User: Here are an endonuclease from Puniceicoccales and an antibody Fv designed against it.

Target: MGRFGEKLAGRYCRKRLQYRIIARNWRFKRYELDLICRDGGVLVFIEVRTRRADALVSGYYSVDRLKKARLELACKAYLRQMCCPPKHFRFDIIEVQILKSGRGEPRHYKNIELFHKHYRPKY

Starting design: VH: EVQLQQSGPELVKPGASVKVSCKASGYTSTDQYMYWVKQSHGKSLEWIGYIYPDDGDTSYNQKFKGKATLTVDKSSSTAFMHLNSLTSEDSAVYYCARDQKYDGLGMAYWGQGTSVTVSS VL: DIVLTQSPASLAVSLGQRATISCKASQSVIKNGLDYMNWYQQKPGQPPKLLIYAASNLGSAIPARFSGSGSGTDFTLNIHPVQEEDAATYYCQQDLNNRVTFGGGTKLEIK

How does the antibody sit?

Advisor: All structures and binding outcomes here are computational estimates, with nothing measured. Numbering runs sequentially along each chain.

Heavy-chain D54, D55 and D57 in CDR-H2 form salt bridges with the target's basic R11, R14, K15 and R24. CDR-H3 runs past target R20 and R38 to a patch around Y78, while CDR-L1 holds the target loop from D39 to G41. The best design so far serves as the template for each step.

User: The first step is heavy-chain G104Y in CDR-H3. The glycine's backbone hydrogen-bonds to target R20. What happens?

Advisor: The substitution is predicted to diminish binding. Tyrosine lies against target R20 and I22, but that hydrogen bond disappears, as does the one from neighbouring heavy-chain D103 to target R38. The bulky ring probably displaces the loop's backbone.

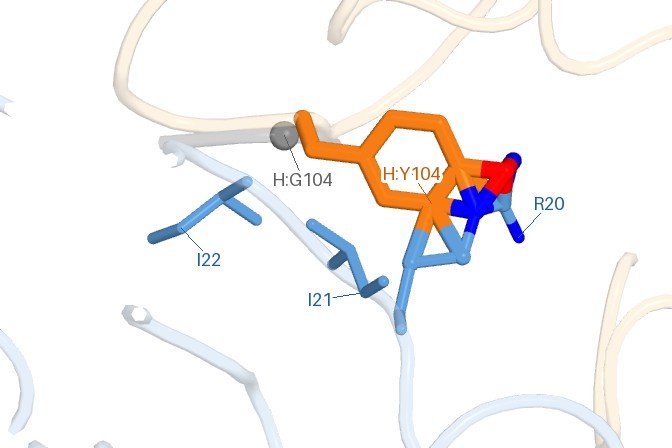
Heavy-chain G104Y near target R20, I21 and I22, with the old side chain gray, the new one orange and target residues blue. Each close-up shows one of several predicted models, with close polar atoms joined by dashes; a bond that most other predictions lack is treated as absent in the text.

User: What about heavy-chain Y33F in CDR-H1? The tyrosine contacts target R14 and R20 and hydrogen-bonds to the backbone of I21.

Advisor: Predicted affinity rises, and F33 enters the template. Phenylalanine keeps only the R14 contact, so the contacts don't explain the gain. Possibly the hydroxyl costs more to bury than its hydrogen bond repays.

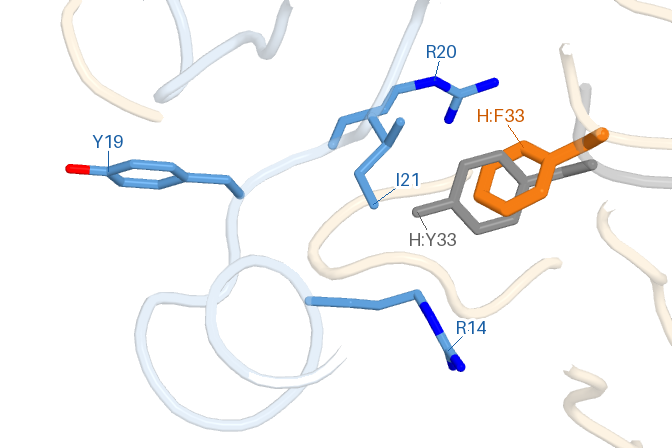
Heavy-chain Y33F with target R14, Y19, R20 and I21.

User: Next come heavy-chain S59T and Y102F together. S59 in CDR-H2 has no lasting target contact. Y102 in CDR-H3 rests against target W26, Y78, Q81 and M82, with a backbone hydrogen bond to Y78.

Advisor: Predicted binding is about the same, so neither is kept. T59 adds a hydrogen bond to target R14, while F102 loses W26 but retains the rest. Small effects could be cancelling.

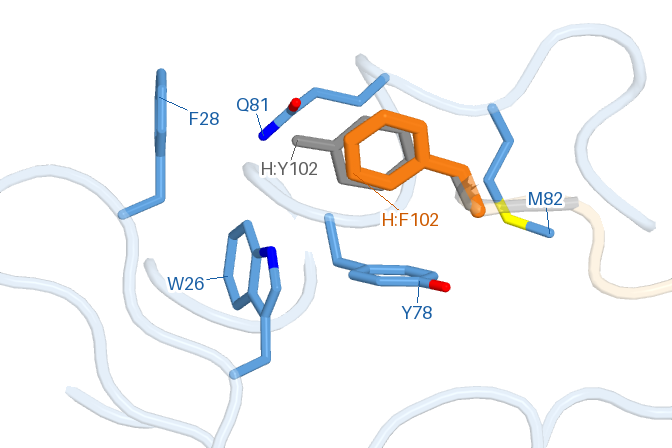
Heavy-chain Y102F with target W26, F28, Y78, Q81 and M82.

User: And heavy-chain Y102F alone, at that same patch?

Advisor: Again the modelled interface holds level, and Y102 stays. Phenylalanine makes the same contacts as in the pair, suggesting that the ring matters more than the hydroxyl and that S59T adds little.

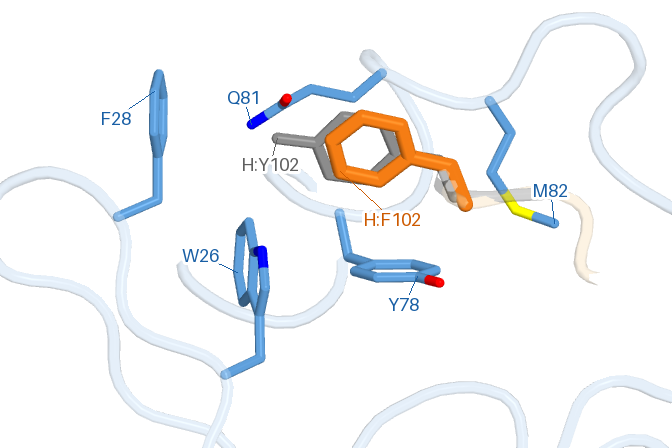
Heavy-chain Y102F alone, beside target W26, F28, Y78, Q81 and M82.

User: Heavy-chain D99 in CDR-H3 forms a salt bridge with target R20. What does D99R do?

Advisor: Predicted affinity hardly moves, and the template stands. Arginine brings a like charge beside R20, but also lies against it and hydrogen-bonds to the target's I21 backbone. These contacts may offset the repulsion, and the salt bridge appears dispensable.

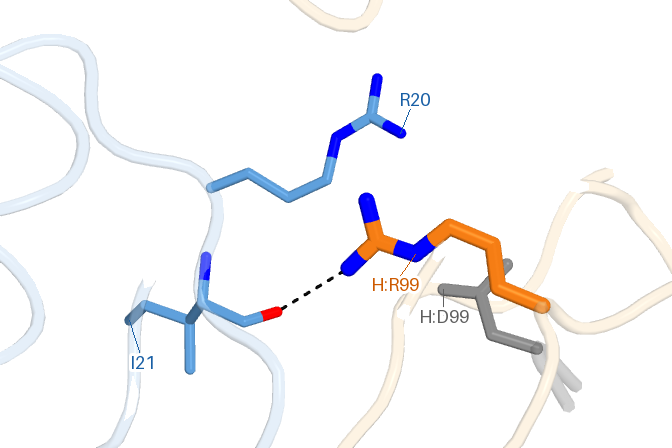
Heavy-chain D99R with target R20 and I21.

User: How about heavy-chain Y50I with light-chain N97I? Y50 in CDR-H2 makes no regular target contact, and N97 in CDR-L3 only grazes target Q18.

Advisor: Predicted binding is essentially unchanged, and both are dropped. Neither isoleucine engages the target consistently, so the added aliphatic surface seems to find no partner.

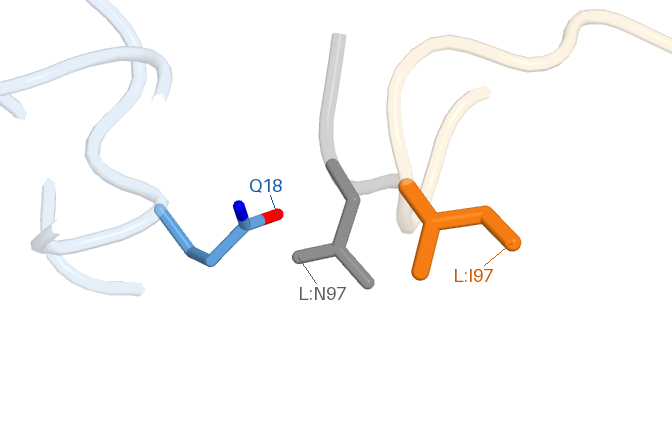
Light-chain N97I with target Q18.

User: And heavy-chain T30G in CDR-H1, where threonine has no stable contact with the target?

Advisor: The modelled interface is no better or worse, so T30 remains. Glycine also stays clear of the target, suggesting there is little to lose here.

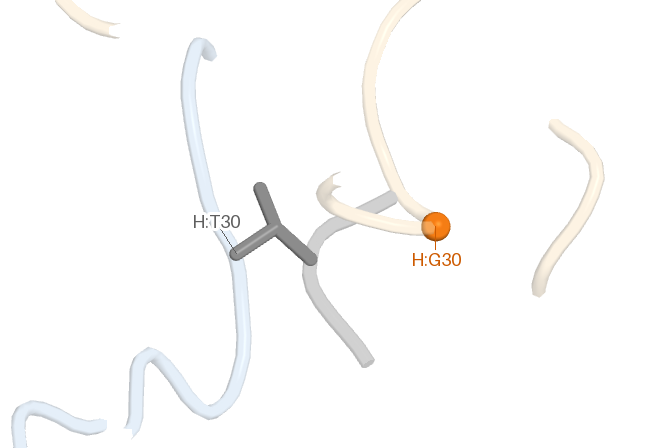
Heavy-chain T30G, with the old binder laid onto the new pose and no target residue near enough to draw.

User: Now take heavy-chain D99L and D103T, both in CDR-H3. D99 pairs with target R20. D103 touches target M82 and C83, hydrogen-bonds to the backbones of C83 and C84, and bonds to R38 through its own backbone.

Advisor: The pair is predicted to boost binding, and both join the template. L99 only brushes R20, while T103 keeps the R38 bond and the M82 contact. Elsewhere, heavy-chain D55 gains a salt bridge to target R11, and light-chain L34 and Y36 reach target G41 and R20, respectively, although light-chain K31 loses its bridge to target D39. Burying fewer carboxylates may help, since they are costly to strip of water, but neither substitution can be credited alone.

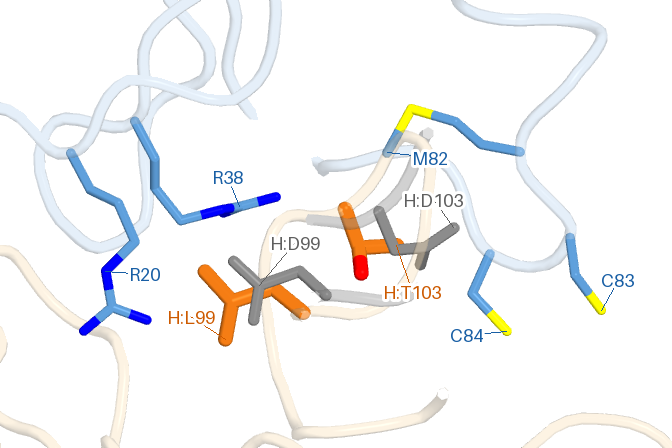
Heavy-chain D99L and D103T with target R20, R38, M82, C83 and C84.

User: Heavy-chain Q32 in CDR-H1 hydrogen-bonds to the backbone of target I22. How does Q32W fare?

Advisor: Predicted affinity falls, so Q32 stays. Tryptophan merely skims I22 and loses the bond. A flexible amide probably suits this strand's backbone better than a large, rigid ring.

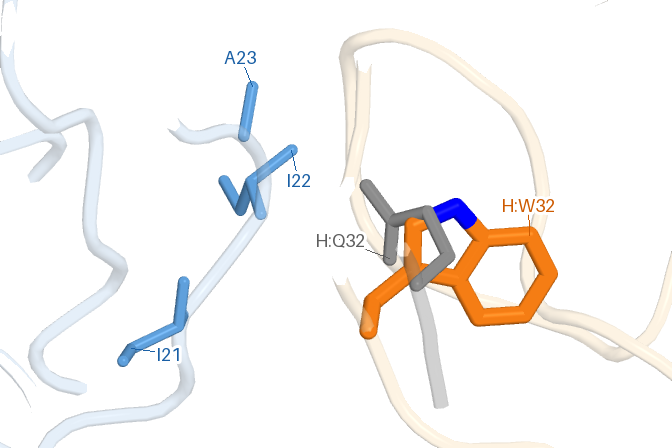
Heavy-chain Q32W with target I21, I22 and A23.

User: What of heavy-chain Q32N with L99R? Q32 has that bond to target I22, and L99 lightly touches target R20.

Advisor: The modelled interface deteriorates, and neither carries forward. N32 loses steady contact, R99 puts positive charge against R20, and heavy-chain Y102 loses target W26 and its bond to Y78. Asparagine may be too short to reach. Arginine at 99 was tolerated on an earlier template, which points toward Q32N, though this step cannot separate them.

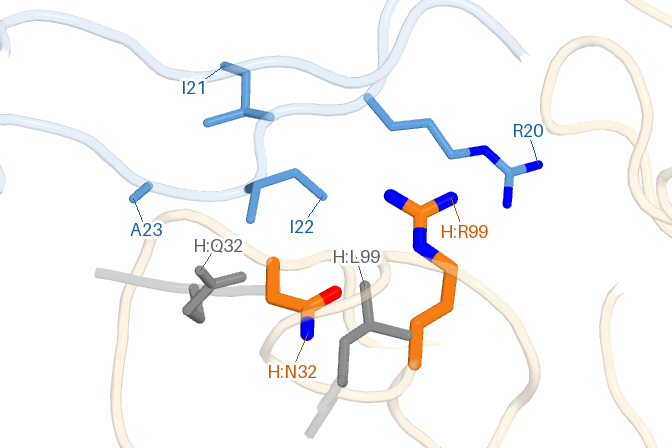
Heavy-chain Q32N and L99R with target R20, I21, I22 and A23.

User: Next is heavy-chain Y102R. In this template the tyrosine sits against target W26, Y78 and Q81, with its backbone bonded to Y78.

Advisor: This is predicted to diminish binding, and the template keeps Y102. Arginine makes only glancing contact with target I22, Y78 and Q81, and the backbone bond is gone. Since phenylalanine is tolerated, the patch appears to favor an aromatic ring over a flexible, charged chain.

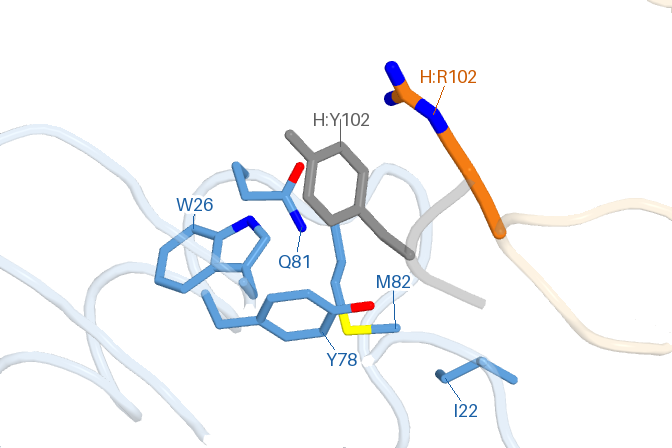
Heavy-chain Y102R with target I22, W26, Y78, Q81 and M82.

User: Heavy-chain T30 still has no firm target contact. What about T30D?

Advisor: Predicted affinity stays level, and the substitution is set aside. Aspartate finds no steady partner either. As with glycine, the position seems too peripheral to matter much.

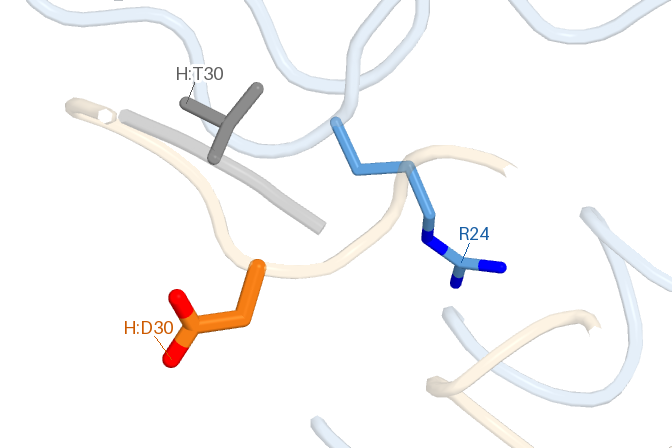
Heavy-chain T30D with target R24.

User: And light-chain N98H in CDR-L3? The asparagine now makes only faint contact with target R20.

Advisor: There is no clear change in predicted binding, so N98 remains. Histidine settles against R20, but heavy-chain F33 loses target R14 and light-chain K31 loses its backbone bond to target G41, perhaps an even trade.

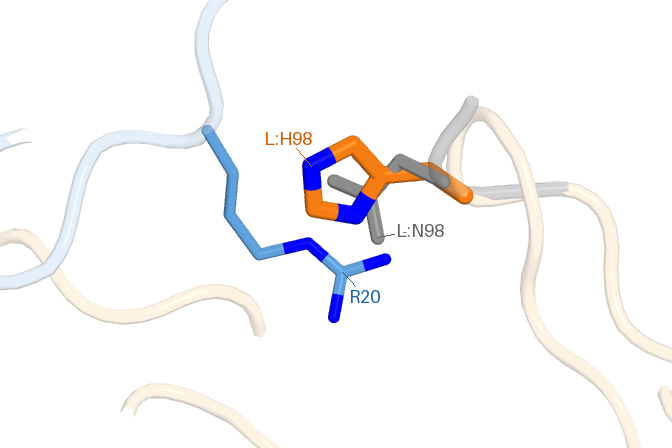
Light-chain N98H with target R20.

User: Consider heavy-chain D54E with light-chain N32L. D54 touches target K7 and forms a salt bridge with R24. N32 in CDR-L1 touches target G40 and hydrogen-bonds to the backbones of D39 and G41.

Advisor: The modelled interface comes out much the same, leaving the template as it is. E54 still touches K7 and R24, but its salt bridge moves to target R3. L32 rests against D39 without bonding to it and keeps the backbone-to-backbone bond with G41. Exchanging one basic partner for another while retaining that bond may explain the tolerance.

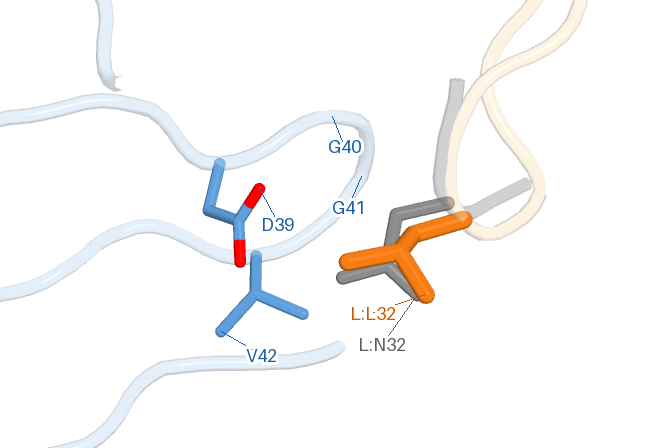
Light-chain N32L with target D39, G40, G41 and V42.

User: Heavy-chain D57 forms salt bridges with target R14 and K15. What does D57G do?

Advisor: Predicted affinity is about unchanged, and D57 stays. Glycine gives up the bridges and scarcely reaches R14. Heavy-chain D55 still pairs with R14, which may make D57 redundant.

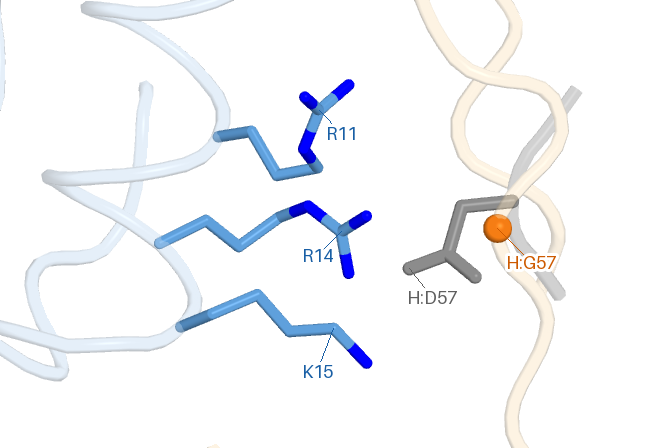
Heavy-chain D57G with target R11, R14 and K15.

User: What about light-chain L34F and Y36F in CDR-L1? L34 lies against target G40 and G41, and Y36 against target R20 and G40.

Advisor: Predicted affinity falls, and both are discarded. F34 keeps only G41 and F36 only G40, while light-chain K31 and N32 lose their backbone bonds to G41. The extra bulk at 34 or the missing hydroxyl at 36 may unsettle the fit between the loops, but the step cannot tell which.

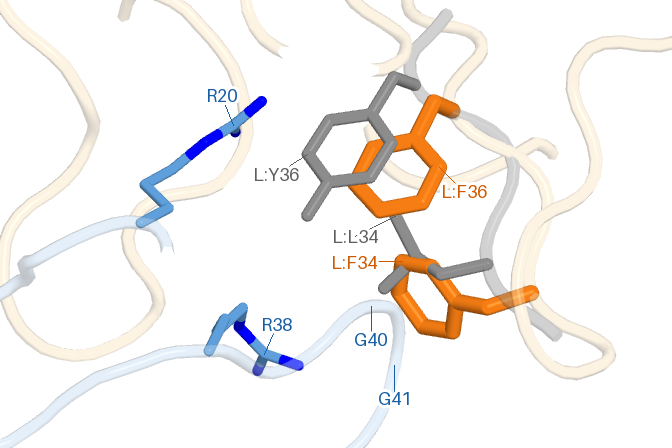
Light-chain L34F and Y36F with target R20, R38, G40 and G41.

User: Which design is best overall, and what does this target want?

Advisor: It is the template carrying heavy-chain Y33F, D99L and D103T. Its interface is confidently modelled, and its predicted binding is far better than the starting design's.

Final design: VH: EVQLQQSGPELVKPGASVKVSCKASGYTSTDQFMYWVKQSHGKSLEWIGYIYPDDGDTSYNQKFKGKATLTVDKSSSTAFMHLNSLTSEDSAVYYCARLQKYTGLGMAYWGQGTSVTVSS VL: DIVLTQSPASLAVSLGQRATISCKASQSVIKNGLDYMNWYQQKPGQPPKLLIYAASNLGSAIPARFSGSGSGTDFTLNIHPVQEEDAATYYCQQDLNNRVTFGGGTKLEIK

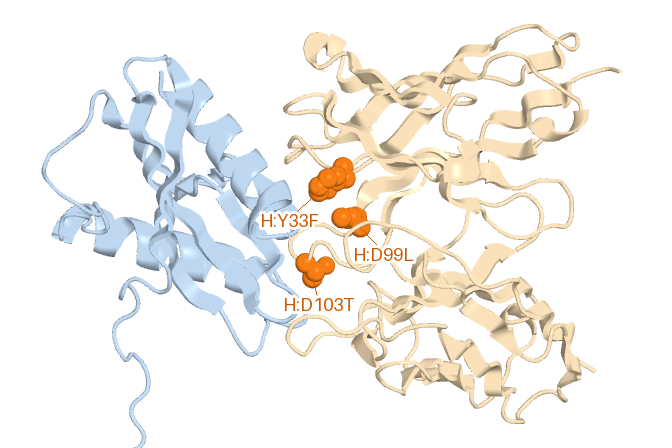
The whole final complex, with the target pale blue, the binder pale orange and side chains that differ from the start as orange spheres.

On the heavy chain, the predictions favor an aromatic ring at 102 against target Y78 and Q81, glycine at 104 with its backbone bonded to target R20, and glutamine at 32 reaching the target's I22 backbone. They prefer phenylalanine to tyrosine at 33, and the uncharged pair L99 and T103 to aspartates. Acidic CDR-H2 residues complement target R11, R14 and R24, although D57 appears expendable.

On the light chain, they favor keeping L34 and Y36 against the target's G40 and G41 loop, along with the backbone bonds from positions 31 and 32.

They argue against tyrosine at heavy-chain 104, tryptophan at heavy-chain 32, arginine at heavy-chain 102 and paired phenylalanines at light-chain 34 and 36. Each of these costs hydrogen bonds involving backbone atoms, which often seem to matter more here than an individual salt bridge.